The binder, an antibody Fv, covers a mostly helical surface of a SHOCT domain-containing protein from Lactobacillales, where hydrophobic side chains lie among many charged ones.

Target sequence: MDTPTKQKIIDLRNEGVGYKRIATQLDVSINSVKSFCRSKGLTGNRTNWDAKQALEAAEVTQIKKSEMDYQLSKMMVDYLVSSGVISKREHKAAINRLLKVYEPIIGKLEAEHGK

Starting design: VH: EVQLVQSGAEVKKPGESLKISCKGSGYNFEYYLIGWVRQMPGKGLEWMGYISPYKSEARYSEKFKVQVTISADKSISTAYLQWSSLKASDTAMYYCARIVRFPRLVNEFSVWGQGTLVTVSS VL: DIVMTQTPLSLSVTPGQPASISCRSSQSLVNSFGNNLLHWYLQKPGQSPQLLIYEASYDESGVPDRFSGSGSGTDFTLKISRVEAEDVGVYYCMQNLEAPDTFGQGTKVEIK

Backbone model:
């Protein structure tokens, strides 16, 4: 393998791309990719790139679900005060309770997986 | 209790460097943004920028983008605002504030530092 | 940048009387959930700002019932039903719909 191809393998392995995908992308044999990575210490559990993308997508979905749960709960509490079922004071307490529940959940998810 | 404690007042000359700090406690520091706000003497509030301590990523308002550097060290729960070369026009009160990055929660907990007065005079 | 315009810039109020502060934005502050990303802060003399009202109309925890926020889109109002001595300070509206976050000029409230 030439030096430019070797550097591309290094770059892709550092990004977590698996041997099979590297071999396909660079049009080289998978055995050559495996042998080169062993020689450079680029072996080990470098997460499959497709599995990494799927995990990231699942985590973004959890952020959106948590935000939707908060928004629906808030809309219900807003409806209860507008319909006279609860007082303004009860509404304030209920909204503050919702925020205490959802803020740390969403804050952690956004810090880890947000833009 | 959630708190932000800022470093003490500074008296500086033009051209000097300065780094002021904002230490958070009572919560998981890295999961919340820290923003910086300037208040010039007798003037209103100006949003300077913020940092994600988890990602070590700062964003700046265009006015301040080249004037200051915002950084954080999450291992000691501290955010920083720094100047490489102070000007007399940097004389102001500087506040840090905790921000939740959820559209409805930004500034909702309203946790502000006590402020750091920076005086730059020749 | 979204421009926030407060009126009045100064307000002198007899204790026990109502006060009203207006904030207008240069564009709509409604997000994709239908929420108004407009917030009100009070800075008492010698103190850090404190959040009073978030999302136009929701009271922050510990804020007295005499404070209320209203409005939607580009026009917002903060009302104090009966001004007390402890309400003195500068009131700011702020938007965080679009970066950079921007404040109004502030409204100084004082007792006469």
């Amino acid at each position: 393998m030439d030096t430019p191809t070797k550097q591309k393998i290094i770059d892709l392995r550092n990004e977590g791309v698996g041997y099979k995908r590297i071999a396909t992308q660079l049009d080289v044999s998978i055995n050559s990719v495996k042998s080169f990575c062993r020689s450079k210490g680029l072996t080990g559990n470098r997460t499959n790139w497709d599995a990494k993308q799927a995990l990231e997508a699942a985590e973004v979905t959890q952020i959106k679900k948590s935000e939707m749960d908060y928004q629906l709960s808030k809309m219900m509490v807003d409806y209860l005060v507008s319909s006279g079922v609860i007082s303004k004071r009860e509404h304030k307490a209920a909204i503050n309770r919702l925020l205490k529940v959802y803020e740390p959940i969403i804050g952690k998810l956004e810090a880890e997986h947000g833009k | 209790e959630v708190q932000l404690v800022q470093s003490g007042a500074e008296v500086k000359k033009p051209g000097e460097s300065l780094k002021i700090s904002c230490k958070g406690s009572g919560y998981n520091f890295e999961y919340y943004l820290i923003g910086w706000v300037r208040q010039m003497p007798g003037k209103g509030l100006e949003w300077m920028g913020y940092i994600s301590p988890y990602k070590s990523e700062a964003r700046y308002s265009e006015k301040f983008k080249v004037q200051v550097t915002i950084s954080a060290d999450k291992s000691i729960s501290t955010a920083y605002l720094q100047w490489s070369s102070l000007k007399a026009s940097d004389t102001a009160m500087y506040y840090c504030a905790r921000i939740v990055r959820f559209p409805r929660l930004v500034n909702e907990f309203s946790v502000w530092g006590q402020g750091t007065l920076v005086t730059v005079s020749s | 940048d979204i421009v926030m315009t407060q009126t009045p810039l100064s307000l002198s109020v007899t204790p026990g009387q109502p006060a009203s502060i207006s904030c207008r934005s240069s564009q709509s502050l409604v997000n994709s959930f239908g929420n108004n990303l407009l917030h009100w802060y009070l800075q008492k003399p010698g103190q850090s700002p404190q959040l009073l009202i978030y999302e136009a109309s929701y009271d922050e925890s510990g804020v007295p019932d005499r404070f209320s926020g209203s409005g939607s889109g580009t026009d917002f109002t903060l009302k104090i039903s009966r001004v007390e001595a402890e309400d003195v300070g500068v009131y700011y509206c702020m938007q965080n719909l679009e970066a950079p976050d921007t404040f109004g000029q502030g409204t100084k409230v004082e007792i006469k």

Residues prefixed H: or L: belong to the binder's heavy or light chain, and unprefixed residues to the target. Numbering is sequential along each chain, following no antibody scheme. At the start, the heavy chain mainly covers the stretch from E103 to G114, while the light chain meets Q71 to D78 and R89 to L99.

All structures and outcomes here come from a structural model, so they are plausible predictions that no experiment has checked. Each trial modifies the reference, meaning the best design so far, and its changes are kept only where stated.

## Trial 1

What follows from F to Y at position H:102, L to Y at H:105 and F to D at L:33?

Prediction: The variant underperforms in silico. In the reference, H:F102 in CDR-H3 rests against E67, Y70 and I106, L:F33 in CDR-L1 meets Q71, and H:L105 has no stable partner. The variant cannot be placed reliably, so contacts cannot identify the cause.

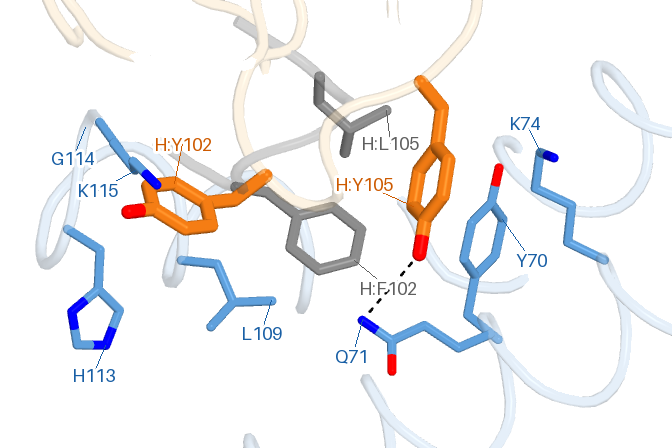
F to Y at H:102 and L to Y at H:105, with old side chains gray, new ones orange and target residues, including Y70, Q71 and K74, blue. In every panel, a dashed line is a polar contact in that particular model; some don't hold up in repeat predictions, and the text doesn't count them.

## Trial 2

How does E to D at position L:60, in CDR-L2, fare?

Prediction: Predicted affinity is essentially unchanged. Glutamate only grazes K92, and aspartate grazes K92 and N96, suggesting that the acid's length matters little here.

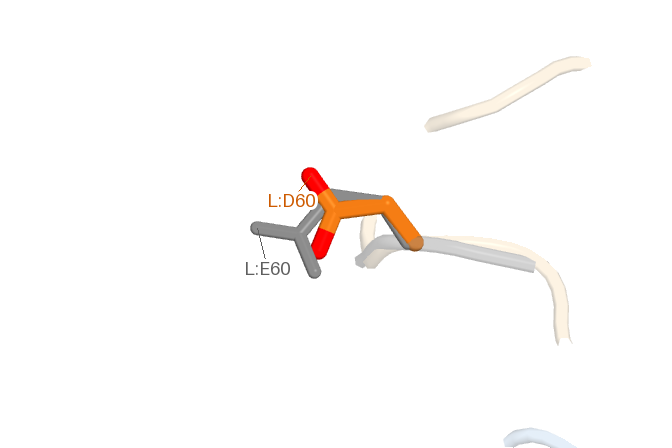
E to D at L:60, with no target residue near enough to draw.

## Trial 3

What does D to G at position L:59, in the same loop, do?

Prediction: The design is predicted to bind more tightly and becomes the reference. Aspartate lies against K92, whereas glycine hydrogen-bonds to N96 through its backbone, and L:D65 gains a salt bridge with K92. Removing the side chain may let the backbone settle closer.

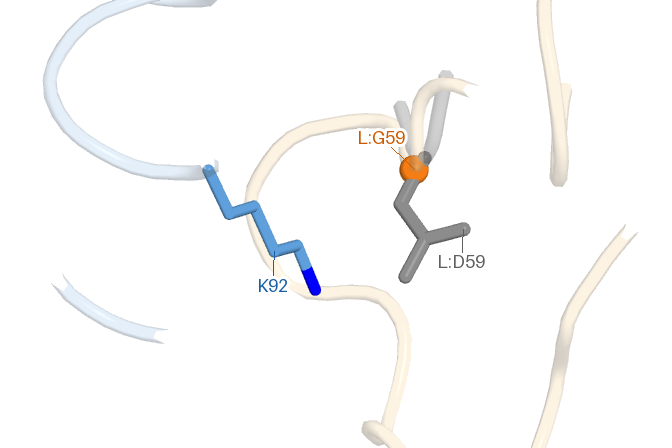
D to G at L:59, beside K92.

## Trial 4

What comes of Y to N at position H:31, V to E at H:100 and F to H at L:33?

Prediction: Binding is far less likely, by the model. In the reference, H:Y31 in CDR-H1 touches K108 and A111 and hydrogen-bonds to E112, H:V100 meets E103, and L:F33 meets E67 and Q71. No dependable placement emerges for the variant, so repulsion between H:E100 and E103 is only a guess.

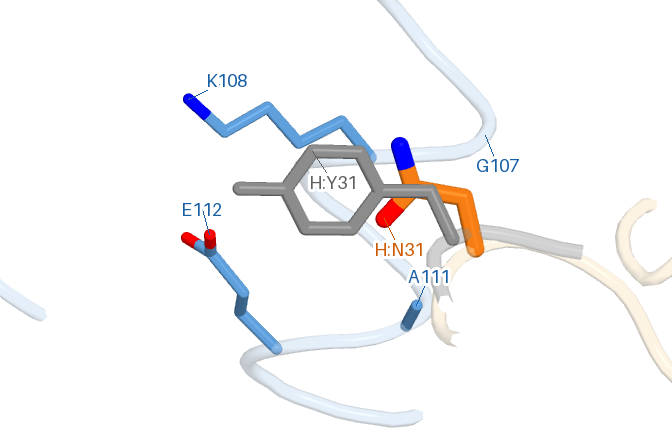
Y to N at H:31, with K108, A111 and E112.

## Trial 5

How do F to A at position H:102, R to G at H:104 and F to Y at L:33 fare together?

Prediction: Predicted affinity rises sharply, and all three changes are kept. H:A102 touches E110, giving up phenylalanine's contacts with L99, Y102 and I106, while H:L105 now reaches L99 and Y102. H:G104 trades arginine's salt bridge with E67 for backbone hydrogen bonds to E67 and Q71. L:Y33 stays against Q71 and hydrogen-bonds to E67, and H:N107 bonds to E103. Smaller residues may let CDR-H3 seat its leucine, though this trial isolates no single change.

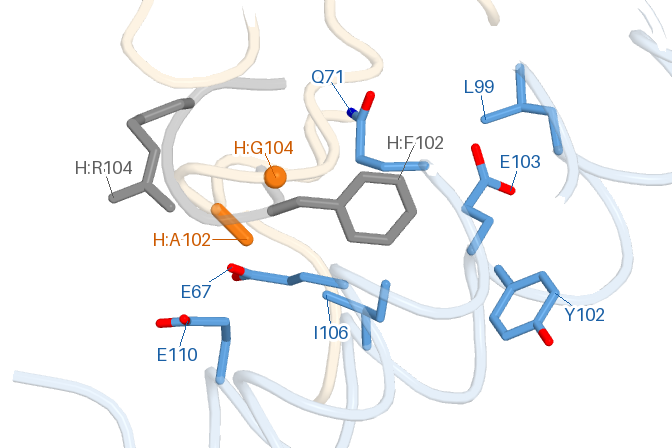
F to A at H:102 and R to G at H:104, with E67, Q71, L99, Y102, I106 and E110.

## Trial 6

What is the effect of N to E at position L:35, in CDR-L1?

Prediction: A much weaker binder is expected. Asparagine's hydrogen bond to Q71 gives way to a salt bridge with K74, but the new acid also sits near D78. The binder shifts, losing heavy-chain hydrogen bonds to E112 and G114. Repulsion from D78 plausibly outweighs the new bridge.

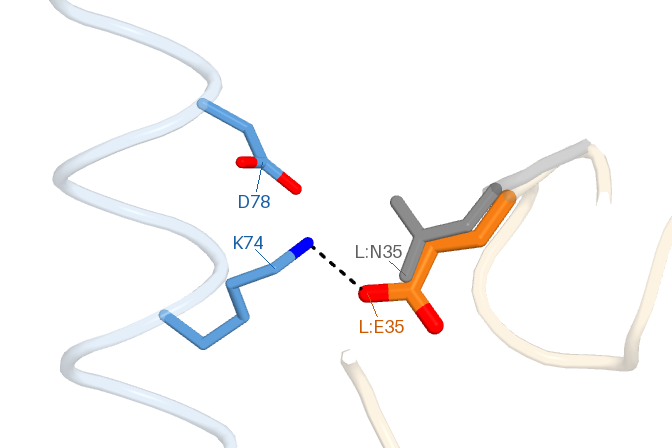
N to E at L:35 near K74 and D78, with the old binder overlaid on the new pose.

## Trial 7

What happens with Y to R at position H:31, V to N at H:100 and Y to W at L:58?

Prediction: The design underperforms heavily in silico. H:R31 meets P104 and G107 instead of K108, A111 and E112, and H:N100 loses hold of E103. In CDR-L2, L:W58 abandons K74, I95 and tyrosine's hydrogen bond to D78, reaching toward V81 and K88. The binder moves and the salt bridge from H:R98 to E103 breaks; any of the changes could be responsible.

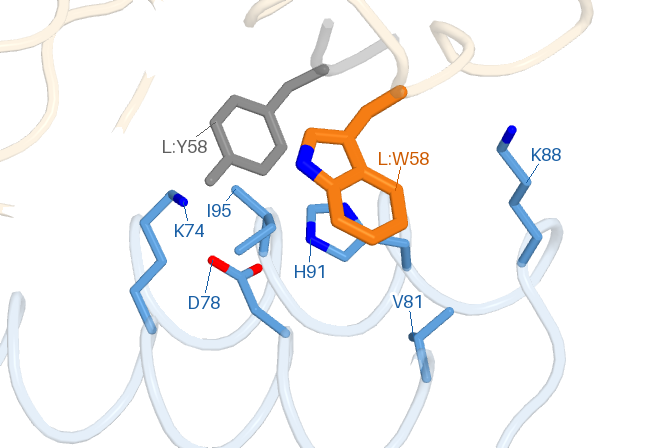
Y to W at L:58, with K74, D78, V81, K88, H91 and I95.

## Trial 8

How does Y to L at position H:54, in CDR-H2, compare?

Prediction: Predicted affinity falls. Both side chains lie against A111 and E112, so the contacts offer no clear explanation.

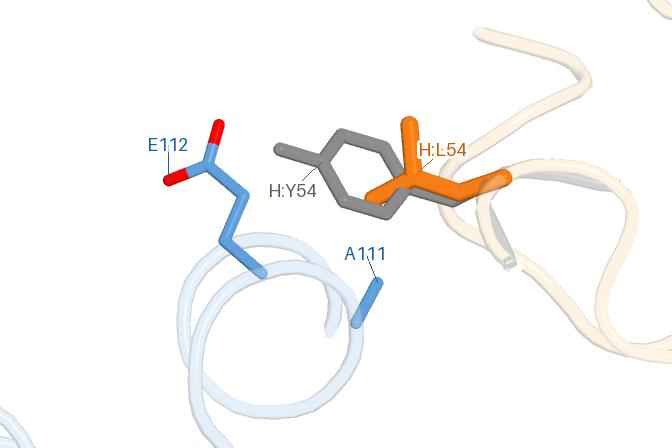
Y to L at H:54, beside A111 and E112.

## Trial 9

What does A to F at position H:102 do?

Prediction: The variant is predicted to bind much more weakly. Phenylalanine adds E67 and I106 to alanine's contact with E110, but H:G104 loses its bond to E67 and H:L105 leaves Y102. The ring seems to gain contacts at its neighbours' expense.

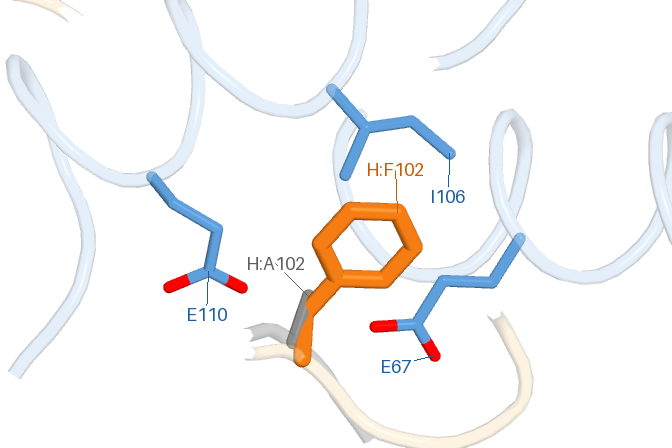
A to F at H:102, with E67, I106 and E110.

## Trial 10

What results from E to G at position H:108, G to E at L:59 and E to D at L:60?

Prediction: This combination outperforms the reference in silico and replaces it. L:E59 keeps the backbone bond to N96 and forms a salt bridge with K92, which L:D65 relinquishes. Before and after, H:108 has no lasting target contact and L:60 merely brushes K92 and N96. The new bridge is a plausible cause, but is not tested alone.

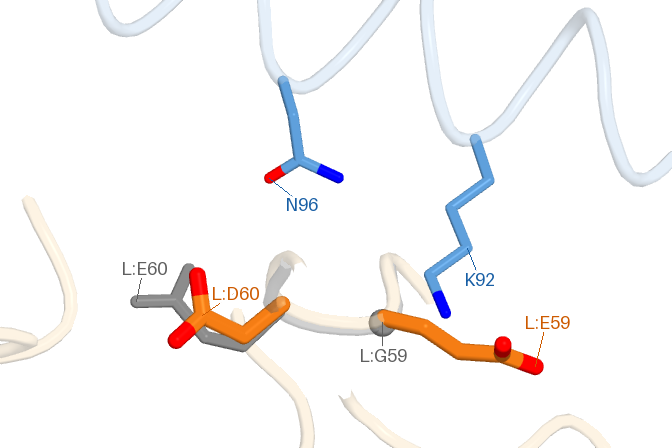
G to E at L:59 and E to D at L:60, with K92 and N96.

## Trial 11

How does L to Y at position H:105 fare?

Prediction: The design is less likely to bind, by the model. Leucine nestles among Y70, L99, Y102, E103 and I106, whereas tyrosine retains only Y70. Its rigid, polar-tipped ring probably fits this largely hydrophobic patch poorly.

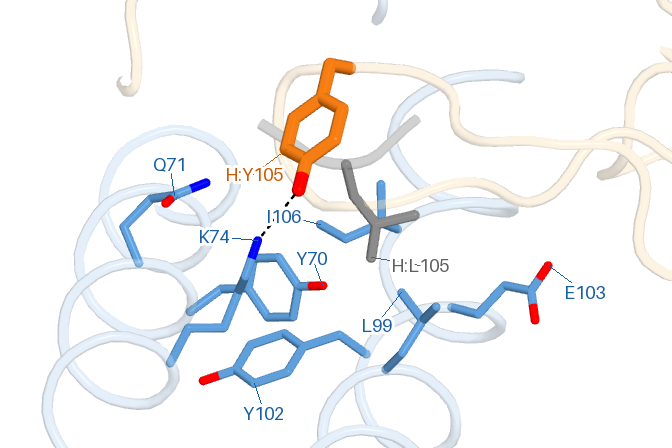
L to Y at H:105, with Y70, L99, Y102, E103 and I106.

## Trial 12

What follows from Y to F at position H:31?

Prediction: The two designs perform about equally in silico. Phenylalanine still lies against K108 and E112 but lacks the hydrogen bond to E112, suggesting that the hydroxyl contributes little.

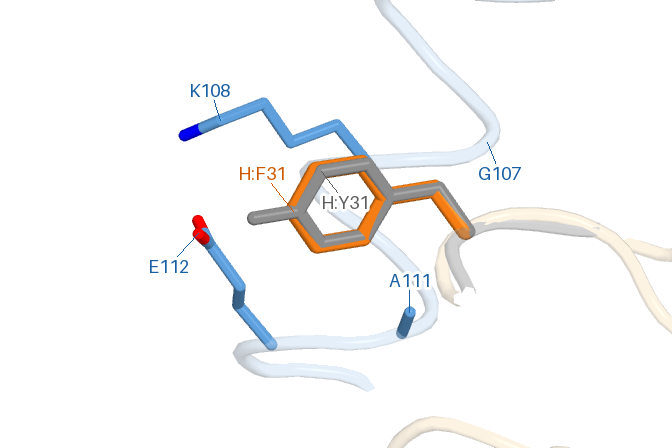
Y to F at H:31, with K108, A111 and E112.

## Trial 13

What comes of L to I at position H:105, Y to N at L:54 and D to T at L:60?

Prediction: The variant is expected to be a weaker binder. H:I105 loses L99 and Y102, and framework residue L:N54 forfeits tyrosine's contacts with I95, N96 and L99. L:T60 gains a backbone hydrogen bond to K92, while L:E59 loses its salt bridge. Reduced hydrophobic cover by both chains may be the cost.

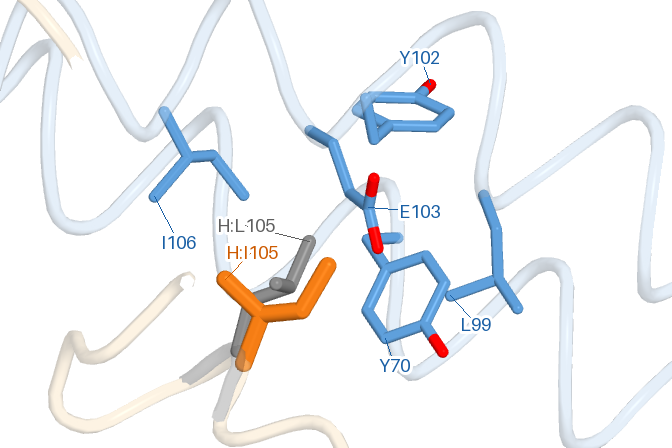
L to I at H:105, with Y70, L99, Y102, E103 and I106.

## Trial 14

How do A to F at position H:102, L to I at H:105 and E to D at L:59 combine?

Prediction: Predicted affinity falls steeply. H:F102 meets I106 and G107 instead of E110, and H:I105 misses L99. The shorter L:D59 still touches K92, but without the salt bridge or the backbone bond to N96. These effects cannot be separated here.

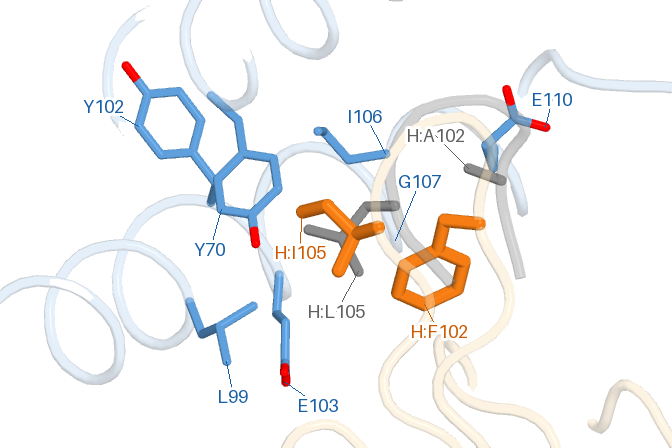
L to I at H:105 and A to F at H:102, with L99, Y102, I106, G107 and E110.

## Trial 15

What is the effect of Y to W at position L:54?

Prediction: Modelled affinity stays about level. Tryptophan, like tyrosine, covers I95 and L99 and hydrogen-bonds to N96, so either polar aromatic appears to serve.

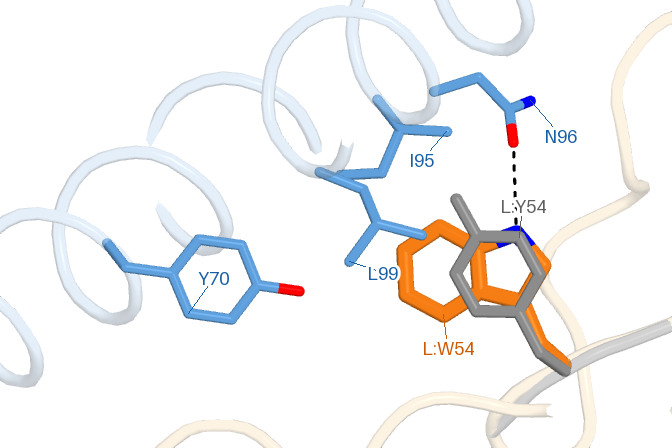
Y to W at L:54, with Y70, I95, N96 and L99.

## Trial 16

What does A to F at position H:102 do in the current reference?

Prediction: It is predicted to weaken binding. Phenylalanine keeps E110 and adds I106 and G107, while H:N107 comes to rest against L99 instead of E103. The penalty is smaller than in trial 9, but again suggests that bulk disturbs the loop.

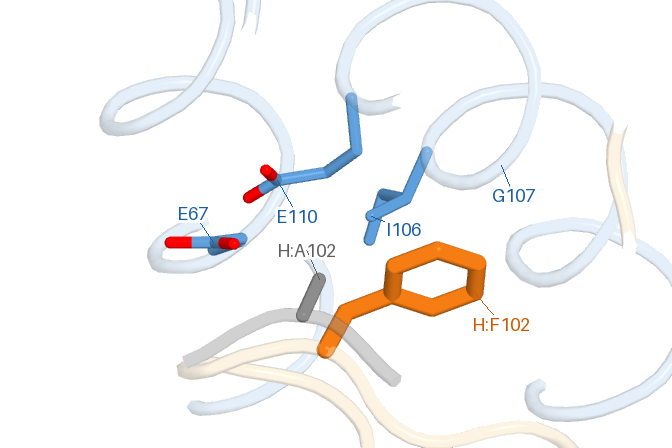
A to F at H:102, with E67, I106, G107 and E110.

## Trial 17

What happens with V to L at position H:100, P to G at H:103 and Y to W at L:58?

Prediction: By the model, the variant is far less likely to bind. H:L100 leaves E103 for L99 and E110. H:G103 bonds to Q71 through its backbone, where proline only skims E67 and E110. L:W58 again loses K74, I95 and the hydrogen bond to D78, and the binder shifts, taking H:Y31 off K108 and E112. The resemblance to trial 7 casts suspicion on L:58 and H:100 alike.

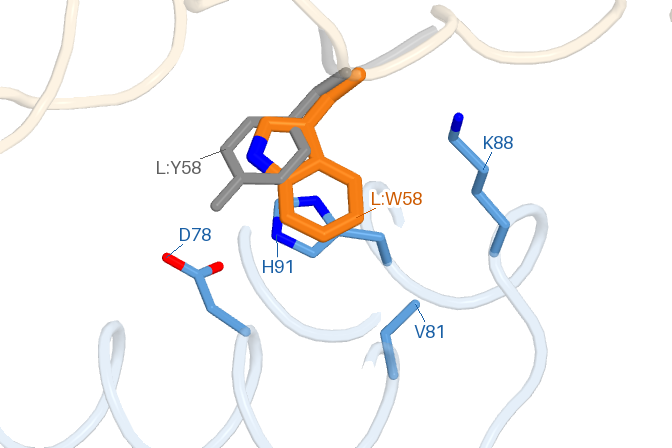
Y to W at L:58 near D78, V81, K88 and H91, with the old binder overlaid on the new pose.

## What the predictions favor

The best design overall comes from trial 10, builds on trials 3 and 5, and far outperforms the start in silico, with a confidently modelled interface.

Its sequence: VH: EVQLVQSGAEVKKPGESLKISCKGSGYNFEYYLIGWVRQMPGKGLEWMGYISPYKSEARYSEKFKVQVTISADKSISTAYLQWSSLKASDTAMYYCARIVRAPGLVNGFSVWGQGTLVTVSS VL: DIVMTQTPLSLSVTPGQPASISCRSSQSLVNSYGNNLLHWYLQKPGQSPQLLIYEASYEDSGVPDRFSGSGSGTDFTLKISRVEAEDVGVYYCMQNLEAPDTFGQGTKVEIK

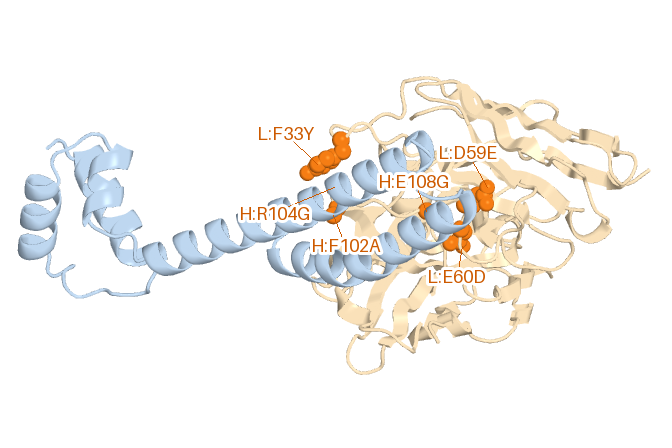
The whole complex, with the target pale blue, the binder pale orange and side chains that differ from the start as orange spheres.

In CDR-H3, the predictions favor leucine at H:105 against Y70, L99, Y102 and I106, with a small residue at H:102. The favored loop also offers the backbone of H:G104 to E67 and Q71, and holds E103 with H:R98, H:V100 and H:N107.

Around this loop they favor aromatics: tyrosine or phenylalanine at H:31, tyrosine at H:54, and tyrosine or tryptophan at L:54. Tyrosines at L:33 and L:58, bonding to E67 and D78, and glutamate at L:59, pairing with K92, are supported only by combined changes.

They disfavor phenylalanine at H:102, tyrosine at H:105, leucine at H:54, and an acid near D78 in place of neutral L:N35. An added contact appears to help little when it dislodges those already in place.